A histidine on one of the target's helices is the landmark of this site. Its ring can both lie against greasy side chains and take part in hydrogen bonds. The target is an OmpR/PhoB-type domain-containing protein from Myxococcota, and the binder is a nanobody. Every structure and binding effect described here is inferred by computation, not observed.

Target sequence: MSYRDAHLCVSSGREPRVHDAPPPRLVIAAGAEWFQVGAQPRVILETRVPLRRLLIALGELKLHSPEAVLPVTAAFEAGWPGERASPAAAAMRVYTAVHSLRRFGLRGLLVRRRRGYVLDIDVHFAANESQFPPAVPSPLDAPYEDIARSA

Starting nanobody: QVQLQESGGGLVQAGGSLRLSCAASGQPLSNYIMGWFRQAPGKEREFVALIGALIGLGYYADSVQGRFTISRDNAETTVYLQMNSLKPEDTAVYYCAARNVFDYTGDKSFQYWGQGTQVTVSS

Structure prediction before any mutation:
């Protein structure tokens, strides 16, 4: 089922999982302090608030409206709530943030569709955050080159 | 378990406004994606609006974009649907629904539903 998109009659159902090797998924912390693609090391985002907010918006959209895309205008609202900018300046901030997320590990997974962005991977938000932050430090504080090794 | 109760429906003239409320009991809605759906007589139930759990971003059906606004209170026990510039085609029973963002099973169905509140828009 998907009631999120009235223009698409998309029936929901359990995705087939028939292999010993589970399909990869993107796991996102509740505040997007980190994310993890499949079995790769966790990527830490803690201080990068606009990236965290954008990733949450993309992830939530994927959960309840997997056929829809996050338009550039909505991406700007998500990452920079309450801020004003010209359409061109807002778009540039979104493009820069998307580029960063791709370099951190979402290349090939955070894809452009027509007028927006979508995560081309199953998404799961981590619920039990009492076990706090990943024990393995990420090279998030380093340039994006260091992150590319996890892709 | 979450129990949902809608209120605020009624009769209003075209061009008017209404605010629907959906009160949750049993627990706060902080981990829930919340939605409004509607069903007109003889039609299938359709999506109206949705508010995300974690950052509260609203999503809307095209037919209501720019006229309706979904929000939730700071205590996260109530979700609102502000409906402006109402049209006769907005006449329907409106349902509130909730889905825990962390209960991933591959099924994206909403888990909890209210009983509905009637909205009638006269011309």
């Amino acid at each position: 089922m998907s009631y999120r998109d009235a223009h698409l009659c998309v029936s929901s159902g359990r995705e087939p999982r028939v292999h010993d090797a589970p399909p990869p998924r993107l796991v996102i912390a509740a505040g997007a302090e980190w994310f993890q693609v499949g079995a790769q090391p966790r990527v830490i985002l803690e201080t990068r608030v606009p990236l965290r907010r954008l990733l949450i918006a993309l992830g939530e959209l994927k959960l309840h409206s997997p056929e829809a895309v996050l338009p550039v205008t909505a991406a700007f609202e998500a990452g920079w709530p309450g801020e004003r900018a010209s359409p061109a300046a807002a778009a540039m901030r979104v493009y820069t943030a998307v580029h960063s997320l791709r370099r951190f590990g979402l290349r090939g997974l955070l894809v452009r569709r027509r007028r927006g962005y979508v995560l081309d991977i199953d998404v799961h938000f981590a619920a039990n955050e009492s076990q706090f932050p990943p024990a393995v430090p990420s090279p998030l504080d380093a340039p994006y080159e260091d992150i590319a090794r996890s892709a | 378990q979450v129990q949902l109760q809608e209120s605020g429906g009624g009769l209003v003239q075209a061009g008017g406004s209404l605010r629907l409320s959906c009160a949750a009991s049993g627990q706060p809605l902080s981990n829930y994606i919340m939605g409004w759906f509607r069903q007109a007589p003889g039609k299938e139930r359709e999506f109206v609006a949705l508010i995300g759990a974690l950052i509260g971003l609203g999503y809307y059906a095209d037919s209501v974009q720019g006229r309706f606004t979904i929000s939730r209170d700071n205590a996260e026990t109530t979700v609102y649907l502000q409906m402006n510039s109402l049209k006769p085609e907005d006449t329907a029973v409106y349902y509130c629904a909730a889905r825990n963002v962390f209960d991933y099973t591959g099924d994206k169905s909403f888990q909890y539903w209210g009983q509905g509140t009637q909205v009638t828009v006269s011309s």

Numbering runs sequentially along each chain, without an antibody scheme. The landmark is target His64. The nanobody's CDR2 loop lies along the same helical stretch, around target Glu60, while CDR3 reaches a strand at target Phe125. All swaps are in the nanobody, and each candidate is built on and compared with the reference, the best design so far.

## Candidate 1

The swaps are p.Ala53His + p.Tyr59Leu, both in CDR2. Ala53's backbone hydrogen-bonds to target Glu60, while Tyr59 bonds to the backbone of target Ala57 and leans on target Leu61. By the model's reckoning, this variant is a much weaker binder than the reference. No reliable pose emerges. Histidine may crowd the loop and leucine lacks tyrosine's hydroxyl, but either swap could be responsible.

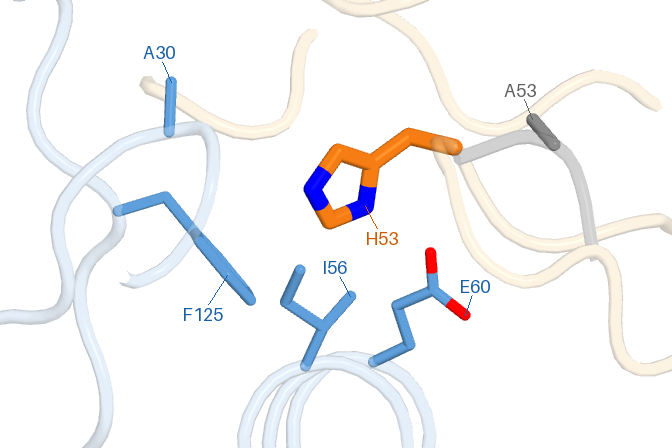
The p.Ala53His swap near target Ile56, Glu60 and Phe125, with the old side chain gray, the new one orange and target residues blue. Throughout, dashed lines are the polar contacts of just the one model drawn; the text follows the consensus of the predictions, so the two can differ.

## Candidate 2

In CDR3, p.Val101Pro + p.Phe102Glu replaces two residues touching target Phe125; Phe102 also meets target Ala30, Ala126 and Ala127. It seems from the prediction that the variant binds far less strongly. Its placement is uncertain. A charge probably suits this nonpolar patch poorly, and proline may also distort the loop.

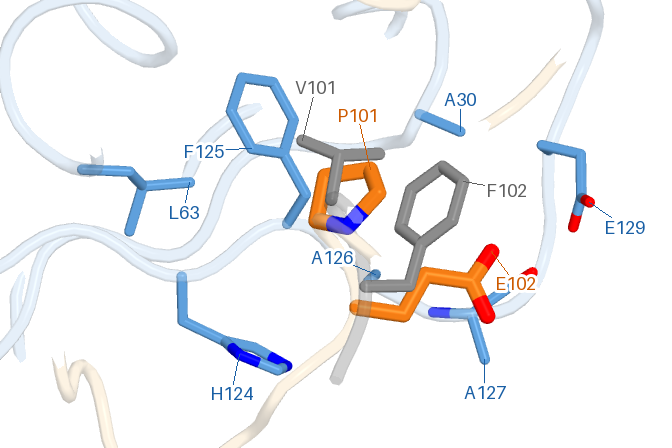
The p.Val101Pro + p.Phe102Glu swaps near target Ala30, Phe125, Ala126 and Ala127.

## Candidate 3

The swap p.Tyr104Arg removes a CDR3 ring resting against target Arg25 and His124. There is reason to expect that it strengthens binding, and it becomes the reference. Arg104 sits near the like-charged target Arg25, so its local contacts do not explain the gain. The pose shifts, however, and binder Tyr59 gains a hydrogen bond to the backbone of target Val69, which may help.

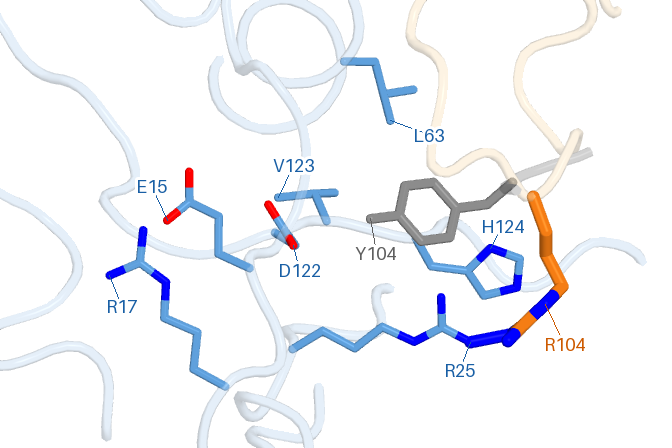
The p.Tyr104Arg swap near target Arg25 and His124.

## Candidate 4

In CDR2, p.Leu57Phe enlarges a side chain touching target Glu77 and Ala78. The model reckons this a much weaker binder. The complex has no dependable arrangement; perhaps the rigid ring cannot be accommodated as this reference sits.

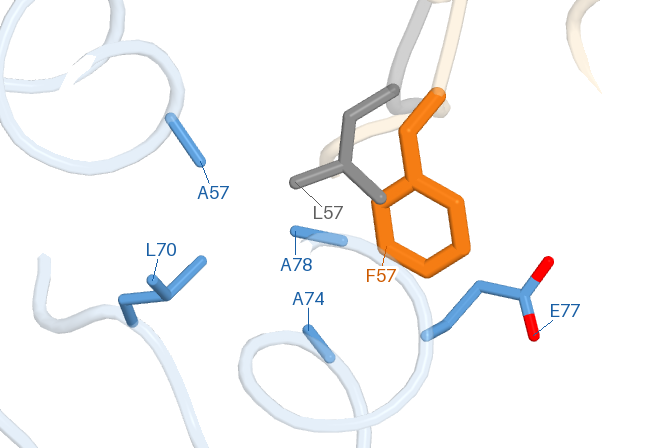
The p.Leu57Phe variant laid onto the earlier pose, near target Glu77 and Ala78.

## Candidate 5

The pair p.Leu50Gln + p.Gly52Arg alters CDR2, where Leu50 rests on target His64 and Gly52 only grazes target Glu60. Predicted binding seems far weaker. No trustworthy pose is found. Glutamine may spoil a nonpolar contact, or arginine may lack room despite the acid nearby.

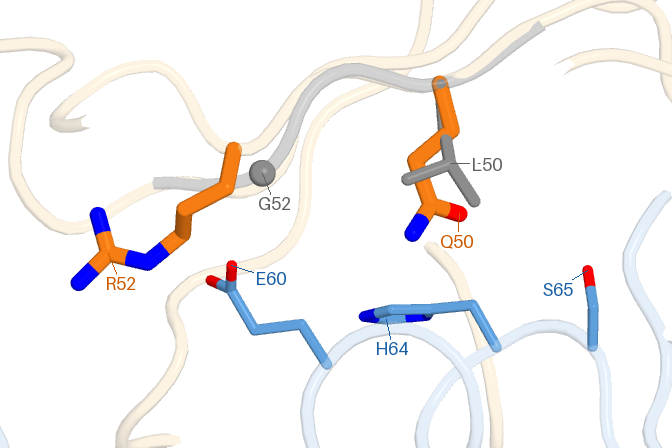
The p.Leu50Gln + p.Gly52Arg variant laid onto the earlier pose, near target Glu60 and His64.

## Candidate 6

The swaps p.Gly106Thr + p.Phe110Tyr fall in CDR3. Gly106 has no consistent partner, and Phe110 lies against target His64. There is reason to expect much stronger binding, and both swaps enter the reference.

Tyr110 keeps the ring contact and adds a hydrogen bond to the histidine. The pose shifts: binder Ser109 now bonds to that histidine's backbone, and binder Val101 leaves target Glu60. Thr106 finds no steady partner, so the new bonds are the likelier explanation, though this pair cannot settle the credit.

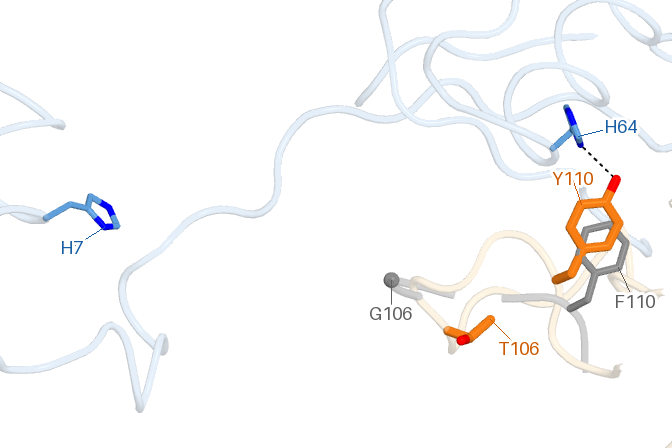
The p.Gly106Thr + p.Phe110Tyr swaps with target His7 and His64.

## Candidate 7

With p.Arg104Val, CDR3 gives up a long side chain that touches target His124 and lies near target Arg25. By the model's reckoning, the variant is a far weaker binder. It settles into no convincing pose. Short, branched valine may lack the reach that both tyrosine and arginine have.

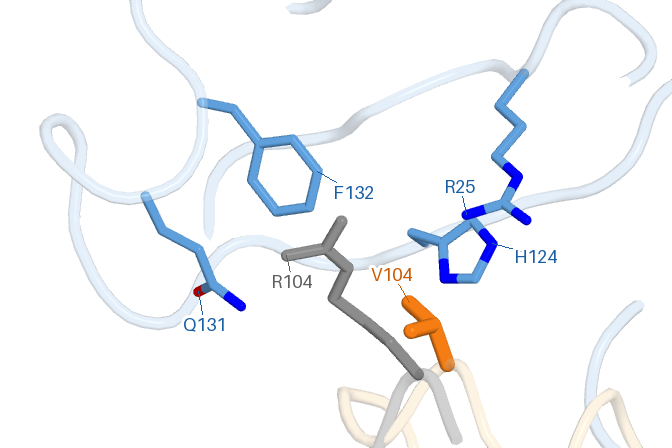
The p.Arg104Val variant laid onto the earlier pose, near target Arg25 and His124.

## Candidate 8

In p.Gly52Ser + p.Val101Ala, the glycine skimming target Glu60 grows and the valine touching target Phe125 shrinks. The variant seems, in the prediction, to bind much less strongly. Its position is unresolved. CDR2 may need glycine's compactness or flexibility, or alanine may leave a gap beside the target's ring.

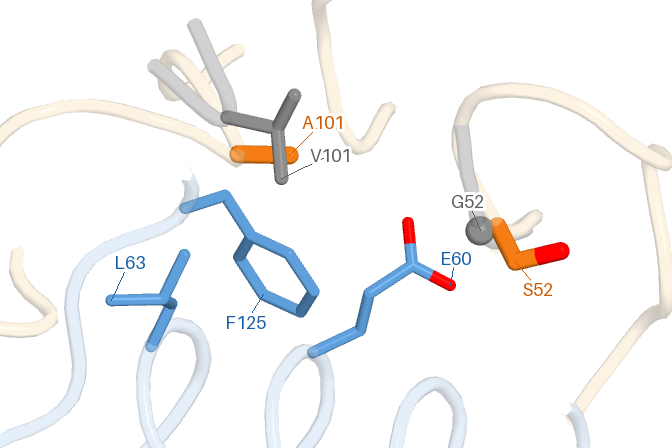
The p.Gly52Ser + p.Val101Ala variant laid onto the earlier pose, near target Glu60, Leu63 and Phe125.

## Candidate 9

The pair p.Leu54Tyr + p.Phe102Val spans both loops. Leu54 touches target Ile56, Glu60 and Phe125, and its backbone bonds to that glutamate. Phe102 covers target Ala30 and Phe125 through Ala127. There is reason to expect weaker binding, so the reference stands.

In a shifted pose, Tyr54 keeps the backbone bond and reaches target Ala30 but no longer packs against target Glu60. Val102 loses target Ala30 and keeps its other partners. Moving bulk between the loops may leave this patch less snugly filled.

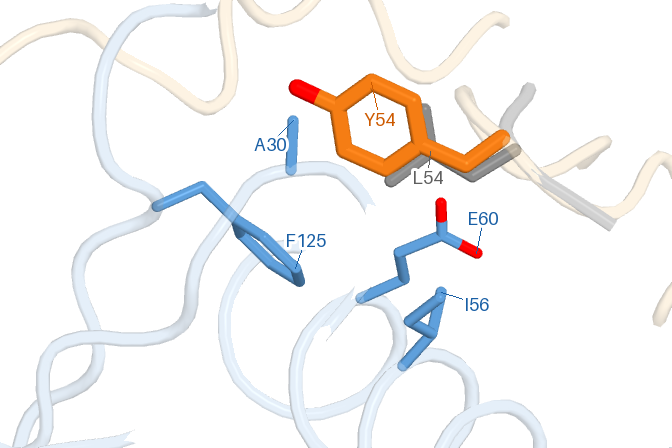
The p.Leu54Tyr swap among target Ala30, Ile56, Glu60 and Phe125.

## Candidate 10

The swaps p.Ser109Asn + p.Tyr110Phe involve two neighbors at target His64. Ser109 bonds to its backbone, while Tyr110 both bonds to it and lies against it. The model rates the variant a much weaker binder. Asn109 has no stable contact, Phe110 keeps only the packing, and binder Phe47 leaves the histidine as the pose shifts. Losing both hydrogen bonds plausibly loosens this end of the interface.

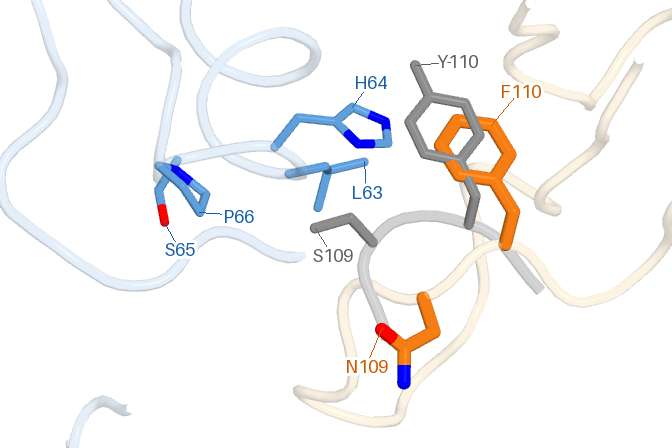
The p.Ser109Asn + p.Tyr110Phe swaps near target Leu63, His64 and Ser65.

## Candidate 11

In p.Gly52Phe + p.Arg104Gln, the outgoing glycine brushes target Glu60, and the arginine touches target His124 near target Arg25. Modelled binding seems far weaker. The nanobody adopts a different pose, with Phe52 on target Ala74, Glu77 and Ala78, and Gln104 just grazing target Arg115. Either swap may have made the earlier arrangement unfavorable.

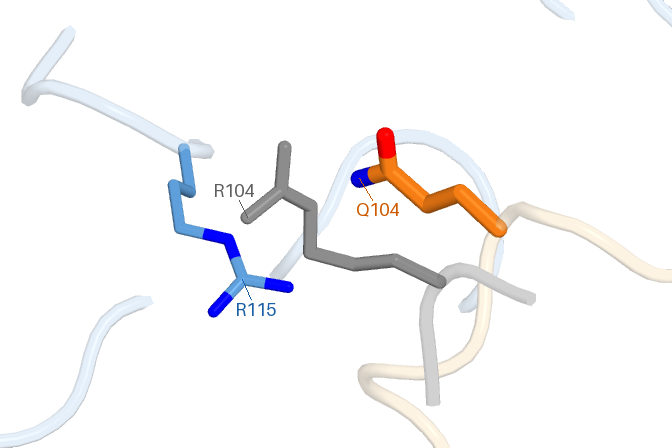
The p.Arg104Gln swap near target Arg115, with the old binder laid onto the new pose.

## Candidate 12

The swap p.Ser109Thr adds a methyl group to the serine that bonds to target His64's backbone. Binding is expected to be neither stronger nor weaker, and the reference stays. Thr109 trades the bond for packing against the histidine. That bond therefore looks replaceable, which points toward Tyr110 as the more important neighbor.

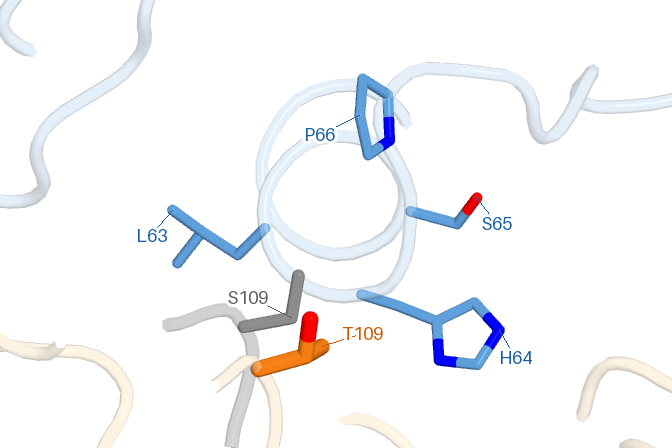
The p.Ser109Thr swap near target Leu63, His64 and Pro66.

## Candidate 13

Here the swaps are p.Leu57Phe + p.Ser109Gly. Leu57 now touches target Ala78, and Ser109 bonds to target His64's backbone. By the model's reckoning, this is a stronger binder, and it becomes the reference.

The pose shifts, placing Phe57 on target Ala57 and Glu60, while Gly109 makes a backbone-to-backbone bond with target Leu63. Binder Leu54, Val101 and Lys108 gain contacts with target Ala30, Glu60 and Pro66, respectively, and binder Arg104 leaves target Arg25. Glycine may allow a closer fit. The same Phe57 fared badly in candidate 4, so its effect apparently depends on the surrounding sequence.

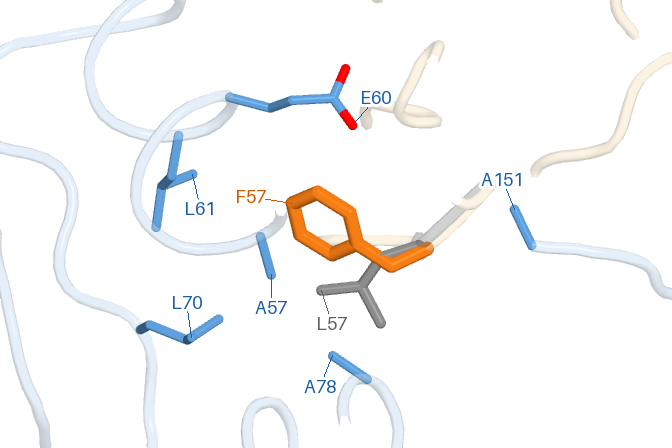
The p.Leu57Phe swap near target Ala57, Glu60 and Ala78, with the old binder laid onto the new pose.

## Candidate 14

In CDR2, p.Gly58Arg replaces a residue with no lasting target contact. Predicted binding seems about as strong as before, and the swap is not kept. Arg58 also finds no steady partner, probably explaining the tolerance. Nearby, binder Phe57 exchanges target Glu60 for Leu70, and binder Ile55 loses target Ala57.

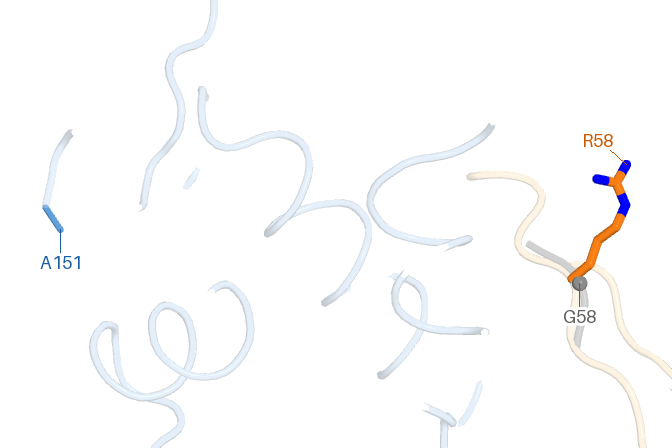
The p.Gly58Arg swap with target Ala151.

## Candidate 15

The single swap p.Tyr110Phe removes the hydroxyl from the ring that touches and bonds to target His64. There is reason to expect much weaker binding. Phe110 still packs, but the hydrogen bond is gone. As the pose shifts, binder Tyr59 loses target Pro71 and binder Arg104 returns toward target Arg25. This comparison isolates the hydroxyl and suggests that it helps position the whole nanobody.

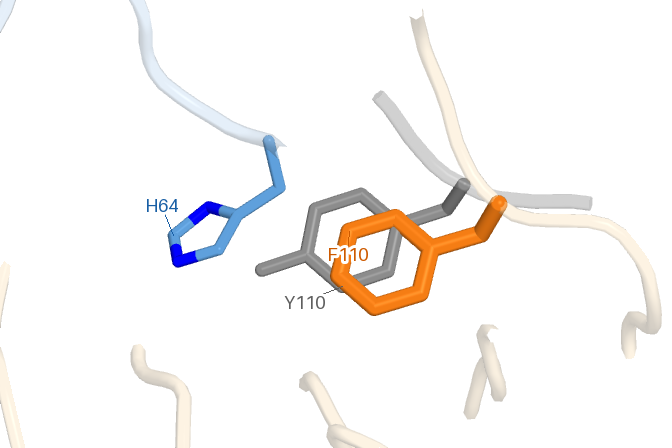
The p.Tyr110Phe swap beside target His64.

## Candidate 16

The pair p.Leu54Gln + p.Gly58Ser makes CDR2 more polar. Leu54 touches target Ala30, Ile56, Glu60 and Phe125, with a backbone bond to the glutamate; Gly58 has no regular partner. The model reckons the variant as good a binder as the reference, which is retained.

In a shifted pose, Gln54 keeps the backbone bond and packs on target Ile56 and Phe125, adding hydrogen bonds to target Glu60 and the backbone of target Gly31. These may offset the packing it loses. Ser58 makes no steady contact.

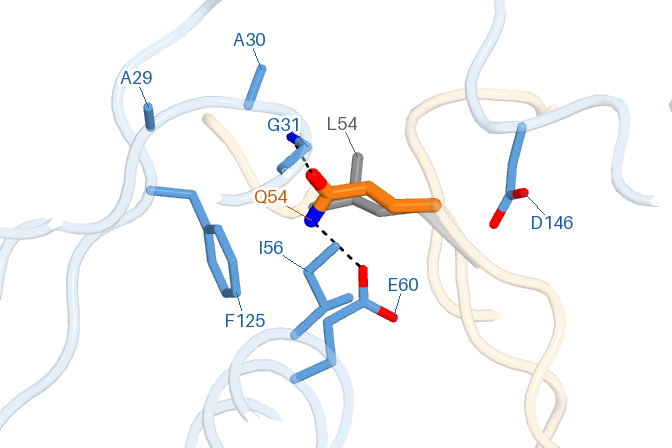
The p.Leu54Gln swap among target Gly31, Ile56, Glu60 and Phe125.

## What the target favors

The best design is candidate 13, carrying p.Leu57Phe + p.Tyr104Arg + p.Gly106Thr + p.Ser109Gly + p.Phe110Tyr. It is predicted to bind far more strongly than the start, with a confidently modelled interface.

Final nanobody: QVQLQESGGGLVQAGGSLRLSCAASGQPLSNYIMGWFRQAPGKEREFVALIGALIGFGYYADSVQGRFTISRDNAETTVYLQMNSLKPEDTAVYYCAARNVFDRTTDKGYQYWGQGTQVTVSS

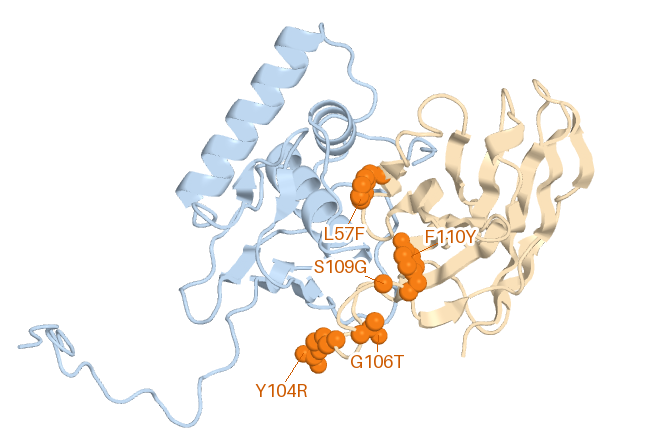
The whole final complex, with the target pale blue, the binder pale orange and side chains that differ from the start as orange spheres.

The predictions most clearly favor a ring with a hydroxyl at target His64: binder Tyr110, accompanied by the nonpolar Phe37, Phe47 and Leu50. Target Glu60 takes backbone bonds from binder Ala53 and Leu54, where glutamine also appears tolerated. The patch around target Phe125 suits binder Val101 and Phe102, while target His124 favors a long side chain at binder position 104, with arginine the best tried. Binder Tyr59 bonds to target Val69's backbone, and binder Asp62 forms a salt bridge with target Arg115, though that bridge was never tested. Binder Phe57 is favored in the company of Gly109, and binder position 58 is permissive.

The predictions argue against removing the binder's Tyr110 hydroxyl or shortening its Arg104 to valine. On the weaker evidence of paired swaps, they also favor keeping binder Gly52 and avoiding smaller, charged or proline residues at binder positions 101 and 102.